The starting design was a 120-residue nanobody that sat with all three CDR loops against a largely helical surface of its target, an ArsR family transcriptional regulator from a Thermoprotei archaeon. All structures and binding effects here were computed, so experiments might tell a different story.

Target sequence: MSEEYSRLVGNIALREIINSLKSGEKTVNAIVEDLKKVSPSGITPLAVELYLWLLQQKGYVQAKGSGPNATYTITDKWKELESKAAK

Starting nanobody: QVQLQESGGGLVQPGGSLRLSCAASGSTFNIPIMGWYRQAPGKQREQVATISRGGIAEYADSVKGRFTISRDNAKNTVYLQMNSLKPEDTAVYYCNALVYVDLLGFKDSWGQGTQVTVSS

The predicted pose of the binder on its target:
Amino acid sequence: MSEEYSRLVGNIALREIINSLKSGEKTVNAIVEDLKKVSPSGITPLAVELYLWLLQQKGYVQAKGSGPNATYTITDKWKELESKAAK
Amino acid sequence: QVQLQESGGGLVQPGGSLRLSCAASGSTFNIPIMGWYRQAPGKQREQVATISRGGIAEYADSVKGRFTISRDNAKNTVYLQMNSLKPEDTAVYYCNALVYVDLLGFKDSWGQGTQVTVSS
């Protein structure tokens, strides 16, 4: 039921990427900058892109464009998953 | 399953160049990261370079400025252009693919390796 939600948000990098995207559409580099604010050791752009790719495969994030300027947004599928977990 | 086939290794003089290639076959649409690792005798396998589907690359400090990784997603092939080769680059070079499996997991797939020897 909420097990998938709990697993995703239990991963600190996934949780913080999702939190970064809650404020709107962002590039990989913009997400990296947000994550530096919560983890001074940081996360690499490659790691961020890997986690974004994972979230895309599950339908929780979608990309617009391609390459280094591609932007990412949270989907309605994620919002529904998060809403169900609040019950 | 993903299978990886390396090519391009060999013997080269210091200062020379080689270009490694690695073609992935099988269920290849689930490969977000490809890369190259190397292992010299008596040493642990180390990352040389990795690249995402989007073209974001990372390099070991020891090869920065000399090696370039690139990826052709349509051919599921990763390349390593190695310039200004040094004797310390001598190693078996392994192709790696990080393959998405079901759930929240990834699994490494490895090639058999190709020998690079830098010697006068």

Residues are numbered sequentially along each chain, without an antibody scheme. In CDR1, Pro32 lay against the target's Leu50 and Trp53, and Ile33 against its Leu46. In CDR2, Ser52 and the backbone of Gly54 hydrogen-bonded to the target's Glu49, Ile56 nestled among its Val28, Pro45, Leu46 and Glu49, and Glu58 hydrogen-bonded to its Thr44. From CDR3, Leu98, Tyr100 and Phe106 together covered the target's Leu50, Trp53 and Leu54. Each variant was built on the best design so far, the incumbent, and compared with it.

For the first variant, phenylalanine 29 to serine with glycine 54 to alanine, the predicted binding verdict was favorable. Position 29 only grazed the target's Trp53 before and after. Position 54 traded its backbone hydrogen bond to the target's Glu49 for contact with Gly67 in a target loop. The added methyl group may have filled a small gap, although either mutation could have been responsible. Both were carried forward.

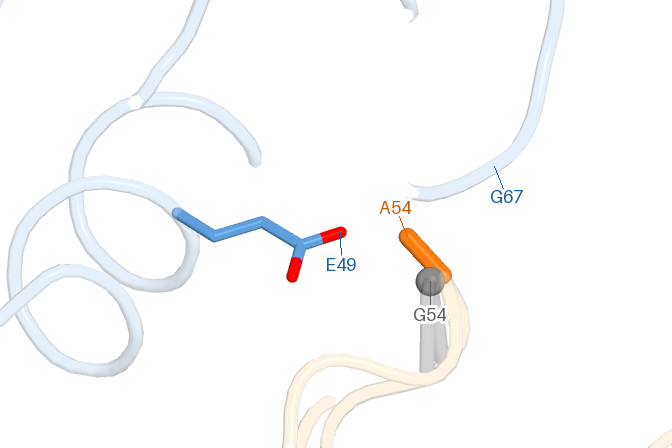
Glycine 54 to alanine is shown near the target's Glu49 and Gly67, with the old side chain gray, the new one orange and target residues blue. Here and below, any dashes link polar atoms that lie close in one sampled model; some don't hold up in repeat predictions, and the text doesn't count them.

Asparagine 30 to methionine with glutamate 58 to glycine brought a large loss in predicted affinity. Asn30 had merely brushed the target's Trp53, whereas Glu58 had hydrogen-bonded to its Thr44 and leaned on its Leu46. The variant could not be placed reliably on the target. Removing the glutamate side chain seemed the likelier cause, and the incumbent stayed.

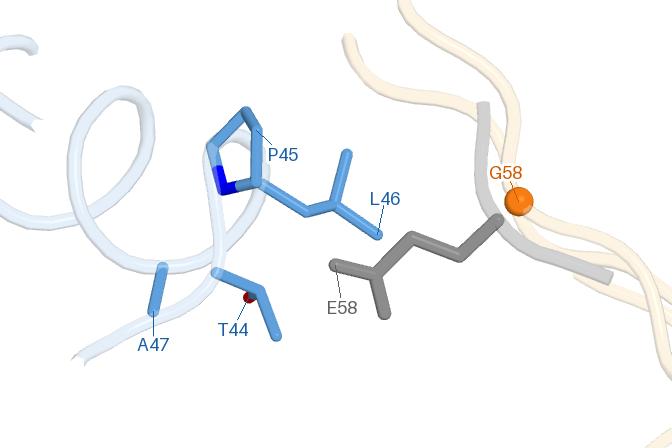
Glutamate 58 to glycine is shown with the target's Thr44, Pro45, Leu46 and Ala47.

According to the model, isoleucine 33 to valine with alanine 54 back to glycine probably impaired recognition of the target. The shorter Val33 still reached the target's Leu46, and Gly54 recovered the backbone bond to its Glu49 while giving up its Gly67. Regaining that bond apparently did not make up for trimming two nonpolar side chains.

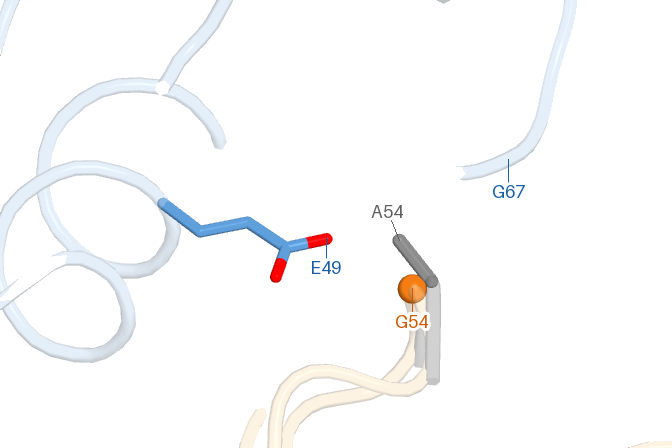
Alanine 54 to glycine appears beside the target's Glu49 and Gly67.

Isoleucine 56 to methionine was expected to leave the nanobody binding far less tightly. Ile56 had fitted among the target's Val28, Pro45, Leu46, Glu49 and Pro68, and with methionine no dependable arrangement emerged. Both residues are hydrophobic, so shape probably mattered: a long, flexible chain may be a poor substitute for a compact, branched one.

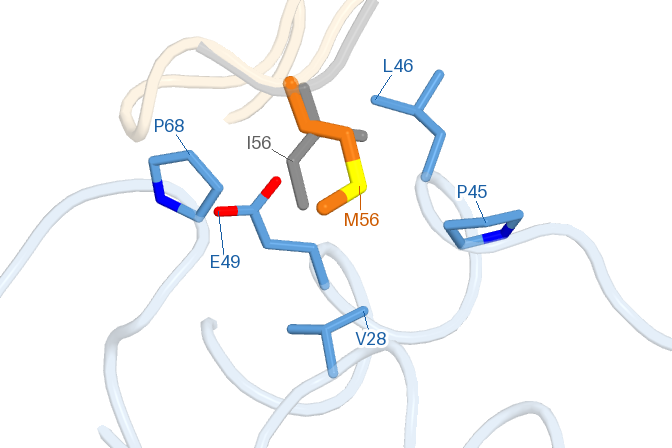
Isoleucine 56 to methionine is shown among the target's Val28, Pro45, Leu46, Glu49 and Pro68.

In the modelled complex, serine 52 to threonine was a strongly affinity-reducing change. Ser52 had hydrogen-bonded to the target's Glu49, and the variant's position on the target was uncertain. Threonine keeps the hydroxyl but adds a methyl group close to the backbone, which suggested that room was scarce here.

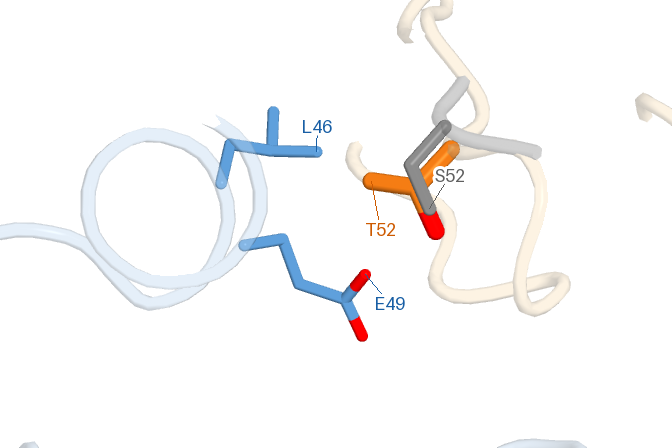
Serine 52 to threonine appears with the target's Leu46 and Glu49.

For isoleucine 33 to leucine with threonine 50 to phenylalanine, the computed verdict was very unfavorable. Both binder residues had faced the target's Leu46, Ile33 closely and Thr50 only marginally. No convincing complex was found. A reshaped side chain and a new aromatic ring may have crowded the same leucine, but their effects could not be separated.

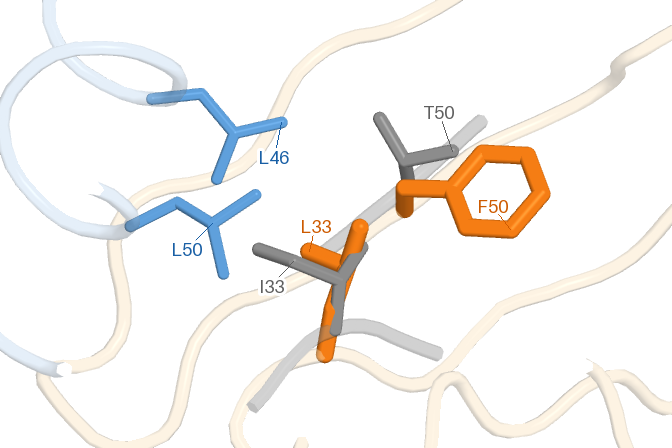
Isoleucine 33 to leucine and threonine 50 to phenylalanine are shown with the target's Leu46 and Leu50.

Serine 52 to lysine with isoleucine 56 to tyrosine caused a steep fall in predicted affinity. The mutations replaced a hydrogen-bond partner of the target's Glu49 and the branched residue lying against its Pro45 and Leu46, and the binding geometry became unclear. Lysine could in principle pair with glutamate, but the combined bulk probably outweighed any attraction.

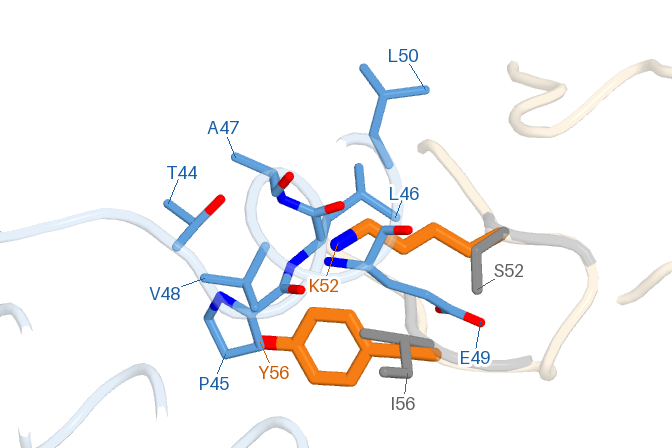
Isoleucine 56 to tyrosine and serine 52 to lysine are laid onto the earlier design's pose, beside target residues Thr44 through Leu50.

The model indicated that glycine 105 to glutamate probably enhanced recognition by a wide margin. Neither residue at this CDR3 position made a lasting contact with the target, but the backbone of the binder's Leu103 gained a hydrogen bond to the target's Arg7. Replacing a flexible glycine may have steadied the loop in a useful shape, though direct contacts did not explain the gain. This variant became the incumbent.

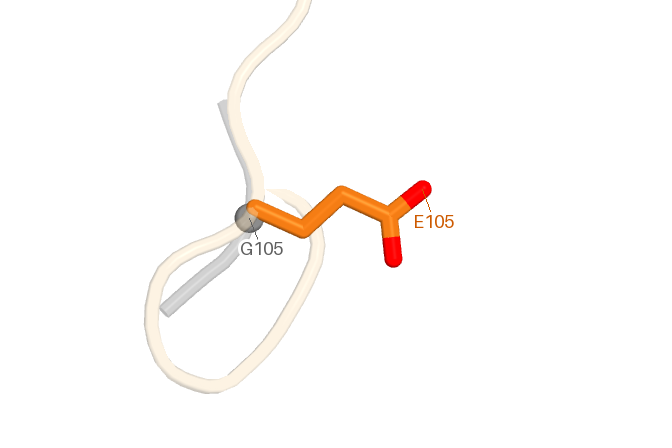
Glycine 105 to glutamate is shown with no target residue close enough to be drawn.

Serine 52 to lysine with alanine 54 to lysine was predicted to leave binding much weaker. In the incumbent, both small residues rested against the target's Glu49, and Ala54 also met its Gly67. With two lysines, the nanobody had no well-defined placement. A nearby negative charge was apparently not enough to make room for two long, positive side chains.

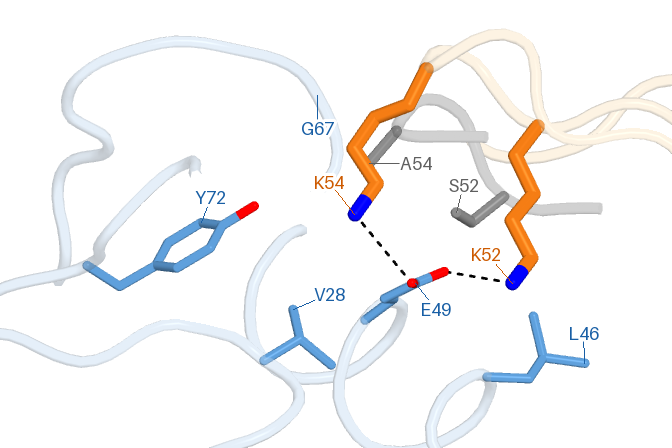
Alanine 54 to lysine and serine 52 to lysine appear with the target's Val28, Leu46, Glu49, Gly67 and Tyr72.

Isoleucine 33 to valine with leucine 98 to arginine was computed to be an affinity-reducing change. Ile33 had pressed against the target's Leu46 and Leu50, which valine hardly reached. Leu98 had also covered the target's Leu50, while arginine found no consistent partner. Both mutations thinned the cover over these helical leucines, a plausible reason for the loss.

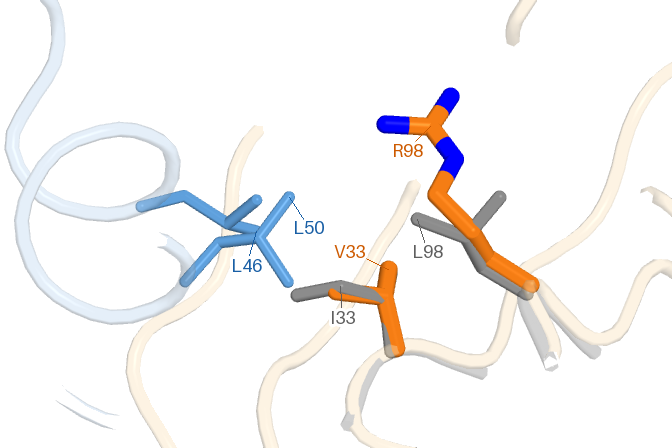
Isoleucine 33 to valine and leucine 98 to arginine are shown with the target's Leu46 and Leu50.

On proline 32 to isoleucine, the predicted verdict was strongly unfavorable. The proline ring had sat against the target's Leu50 and Trp53, and without it the model could not settle on a complex. Proline both restrains the backbone and offers a compact surface to aromatic rings, and isoleucine may have failed in either role.

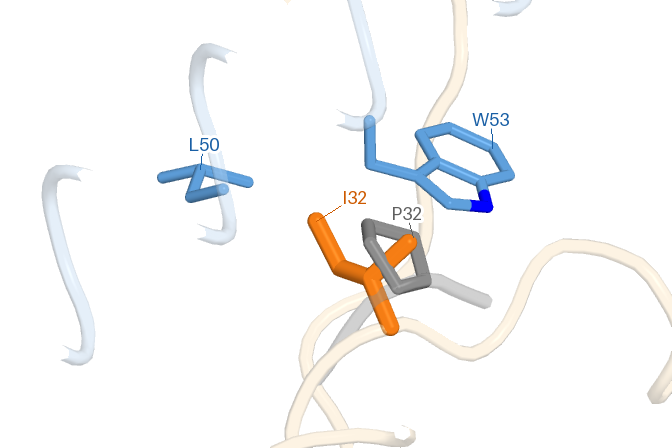
Proline 32 to isoleucine appears beside the target's Leu50 and Trp53.

Serine 52 to threonine, tried again now that Glu105 was present, gave a loss in predicted affinity. Serine had touched the target's Glu49, and threonine touched its Leu46 as well, but the binder's Ile56 lost contact with the target's Pro68. The extra methyl group may have nudged CDR2 out of position, adding one contact at the expense of another.

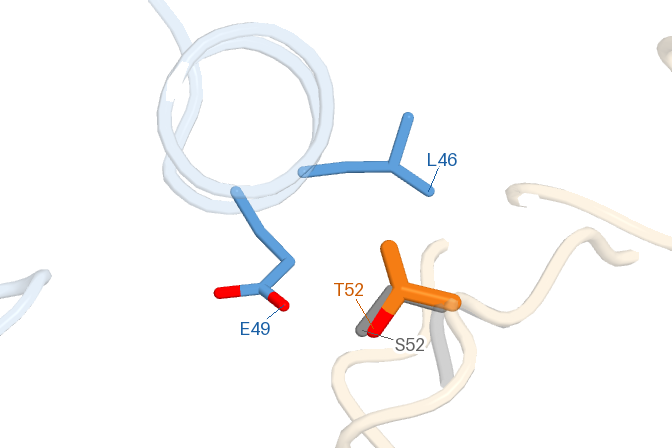
Serine 52 to threonine is shown next to the target's Leu46 and Glu49.

By the model's account, asparagine 30 to tyrosine with glutamate 58 to valine probably impaired recognition severely. Asn30 had only skimmed the target's Trp53, while Glu58 had supplied a hydrogen bond to its Thr44 that a valine side chain cannot make. No trustworthy binding mode emerged. Suspicion again fell on losing Glu58, although position 30 had changed alongside it both times.

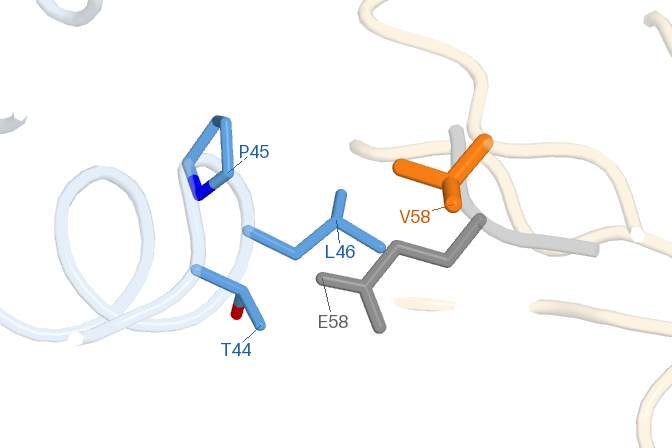
Glutamate 58 to valine appears with the target's Thr44, Pro45 and Leu46.

Serine 52 to glycine with tyrosine 100 to tryptophan was expected to leave the nanobody binding more tightly. Gly52 itself made little contact, but the backbones of the binder's Arg53 and Ala54 both gained hydrogen bonds to the target's Glu49, perhaps because removing the side chain let the loop close around the carboxylate. Tyr100 had lain against the target's Trp53 and Leu54, whereas the larger tryptophan met its Trp53, Gln57 and Lys58, further along the helix. The bond from the binder's Leu103 to the target's Arg7 was lost. Neither mutation could be credited alone, and both passed into the new incumbent.

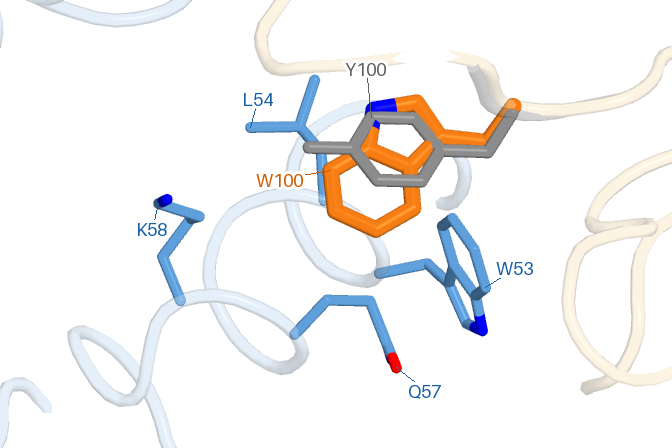
Tyrosine 100 to tryptophan is shown with the target's Trp53, Leu54, Gln57 and Lys58.

Glycine 52 back to serine with alanine 54 to arginine was an affinity-reducing change in the model. Ser52 again rested on the target's Glu49, and Arg54 formed a salt bridge with that glutamate and a hydrogen bond to the target's Tyr72. However, both backbone bonds to Glu49 disappeared, and the binder's Ile33 came away from the target's Leu50. The new side-chain interactions seemed to be worth less than the close fit they replaced.

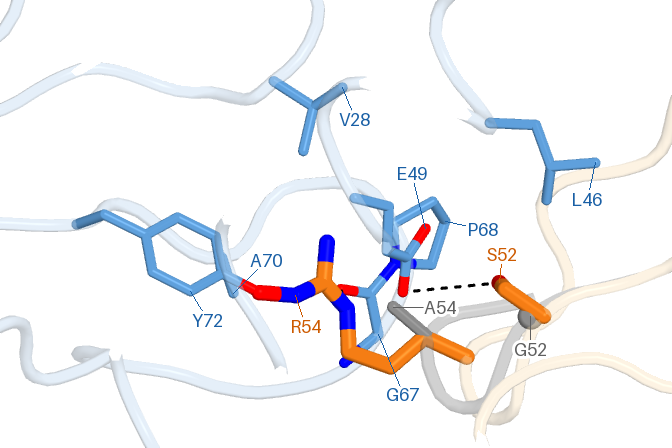
Alanine 54 to arginine and glycine 52 to serine appear with target residues including Leu46, Glu49, Gly67 and Tyr72.

For alanine 54 to proline with leucine 103 to isoleucine, the computed binding verdict was heavily unfavorable. Pro54 still touched the target's Glu49, but proline has no amide hydrogen to donate, and the backbone bonds from binder positions 53 and 54 were both lost. Contacts with the target's Gly67 and Pro68 went too. Leu103 had spanned the target's Glu4, Arg7 and Leu8, of which isoleucine kept only Arg7. Either loop, or both, could have accounted for the drop.

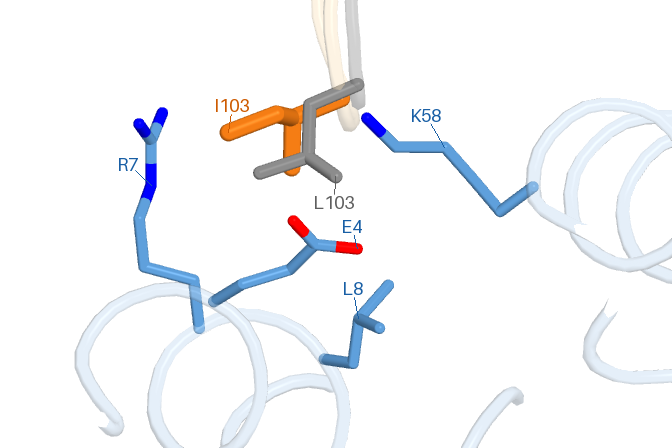
Leucine 103 to isoleucine is shown with the target's Glu4, Arg7, Leu8 and Lys58.

Glycine 52 to isoleucine with leucine 103 to valine led to a large predicted affinity loss. The complex was too uncertain to read new contacts from. Isoleucine probably crowded the space beside the target's Leu46 and Glu49, as threonine seemed to, while valine may have been too short to span its Glu4, Arg7 and Leu8.

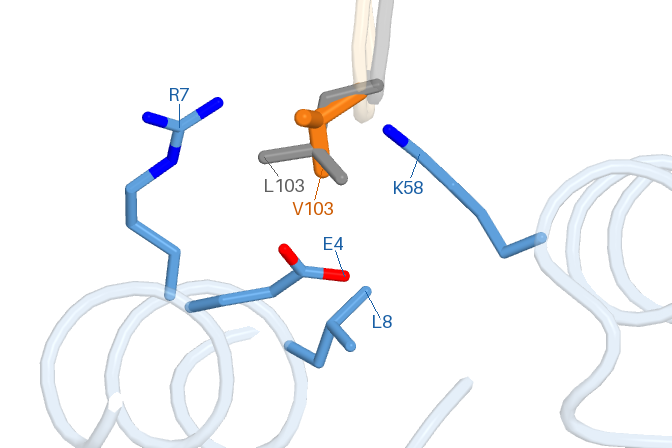
Leucine 103 to valine appears with the target's Glu4, Arg7, Leu8 and Lys58.

Per the model, serine 29 to arginine probably left recognition of the target intact. Both residues made only glancing contact with the target's Trp53, as the original phenylalanine had. This position seemed peripheral enough to accept a change in size and charge, and the incumbent kept its serine.

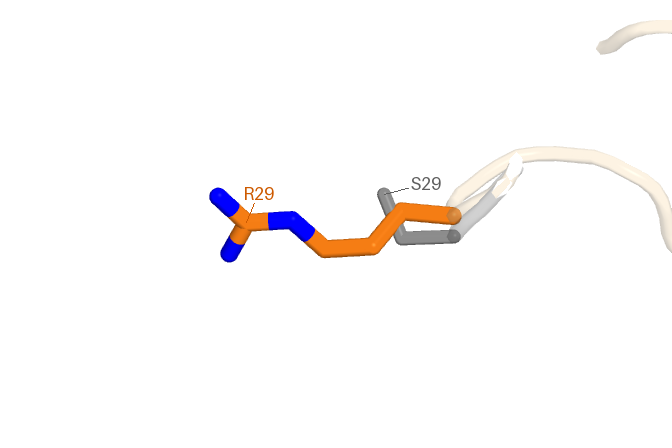
Serine 29 to arginine is shown with no target residue near enough to be drawn.

Proline 32 to phenylalanine with leucine 98 to threonine was predicted to leave the nanobody binding far less tightly. Both original residues had covered the target's Leu50, with Pro32 also meeting its Trp53, and the variant found no clear seat on the target. A bulky ring at one position and a smaller, polar residue at the other probably spoiled the fit over this hydrophobic patch.

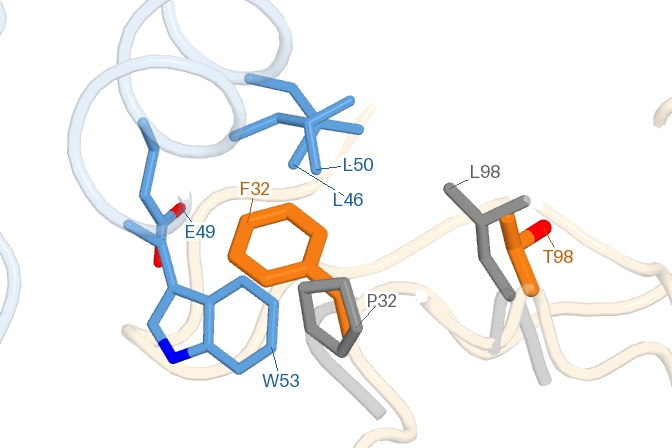
Proline 32 to phenylalanine and leucine 98 to threonine appear with the target's Leu46, Glu49, Leu50 and Trp53.

The best design overall carried phenylalanine 29 to serine, serine 52 to glycine, glycine 54 to alanine, tyrosine 100 to tryptophan and glycine 105 to glutamate. It was predicted to bind far better than the starting nanobody, and its interface was modelled with confidence.

Final nanobody: QVQLQESGGGLVQPGGSLRLSCAASGSTSNIPIMGWYRQAPGKQREQVATIGRAGIAEYADSVKGRFTISRDNAKNTVYLQMNSLKPEDTAVYYCNALVWVDLLEFKDSWGQGTQVTVSS

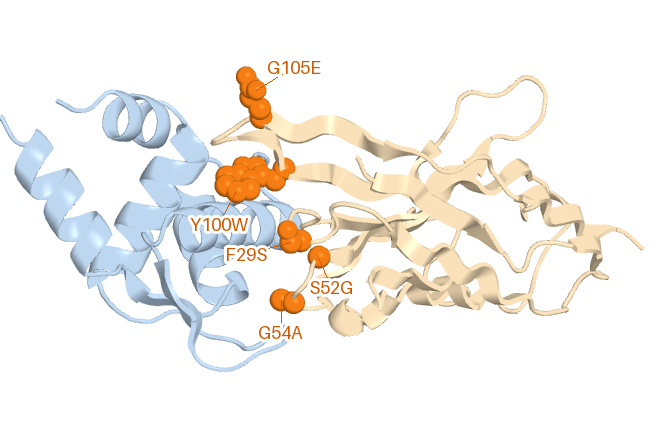
The whole final complex is shown with the target pale blue, the binder pale orange and the side chains that differ from the start as orange spheres.

Against this target, the predictions favored close hydrophobic cover over its helical Leu46, Leu50, Trp53 and Leu54, supplied by the binder's Pro32, Ile33, Leu98, Trp100 and Phe106. Shape appeared to count as much as hydrophobicity, since single nonpolar replacements of the binder's compact Pro32 and branched Ile56 were both very costly.

Around the target's Glu49, they favored small CDR2 residues, with glycine at 52 and alanine at 54 in a loop that hydrogen-bonded through its backbone. They also favored keeping the binder's Glu58 as a partner for the target's Thr44, and its Leu103 against the target's Glu4, Arg7 and Leu8, with Leu104 lying on the target's Leu14. The support for Gly52, Ala54, Glu58, Trp100 and Leu103 came from paired mutations, whereas glutamate at binder position 105 helped on its own, without any lasting contact.

The things to avoid, on these predictions, were branched or long side chains at binder position 52, proline or large positive residues at 54, and shorter or polar residues over the target's leucines. Even a new salt bridge did not pay when backbone hydrogen bonds and close hydrophobic contact were lost along with it.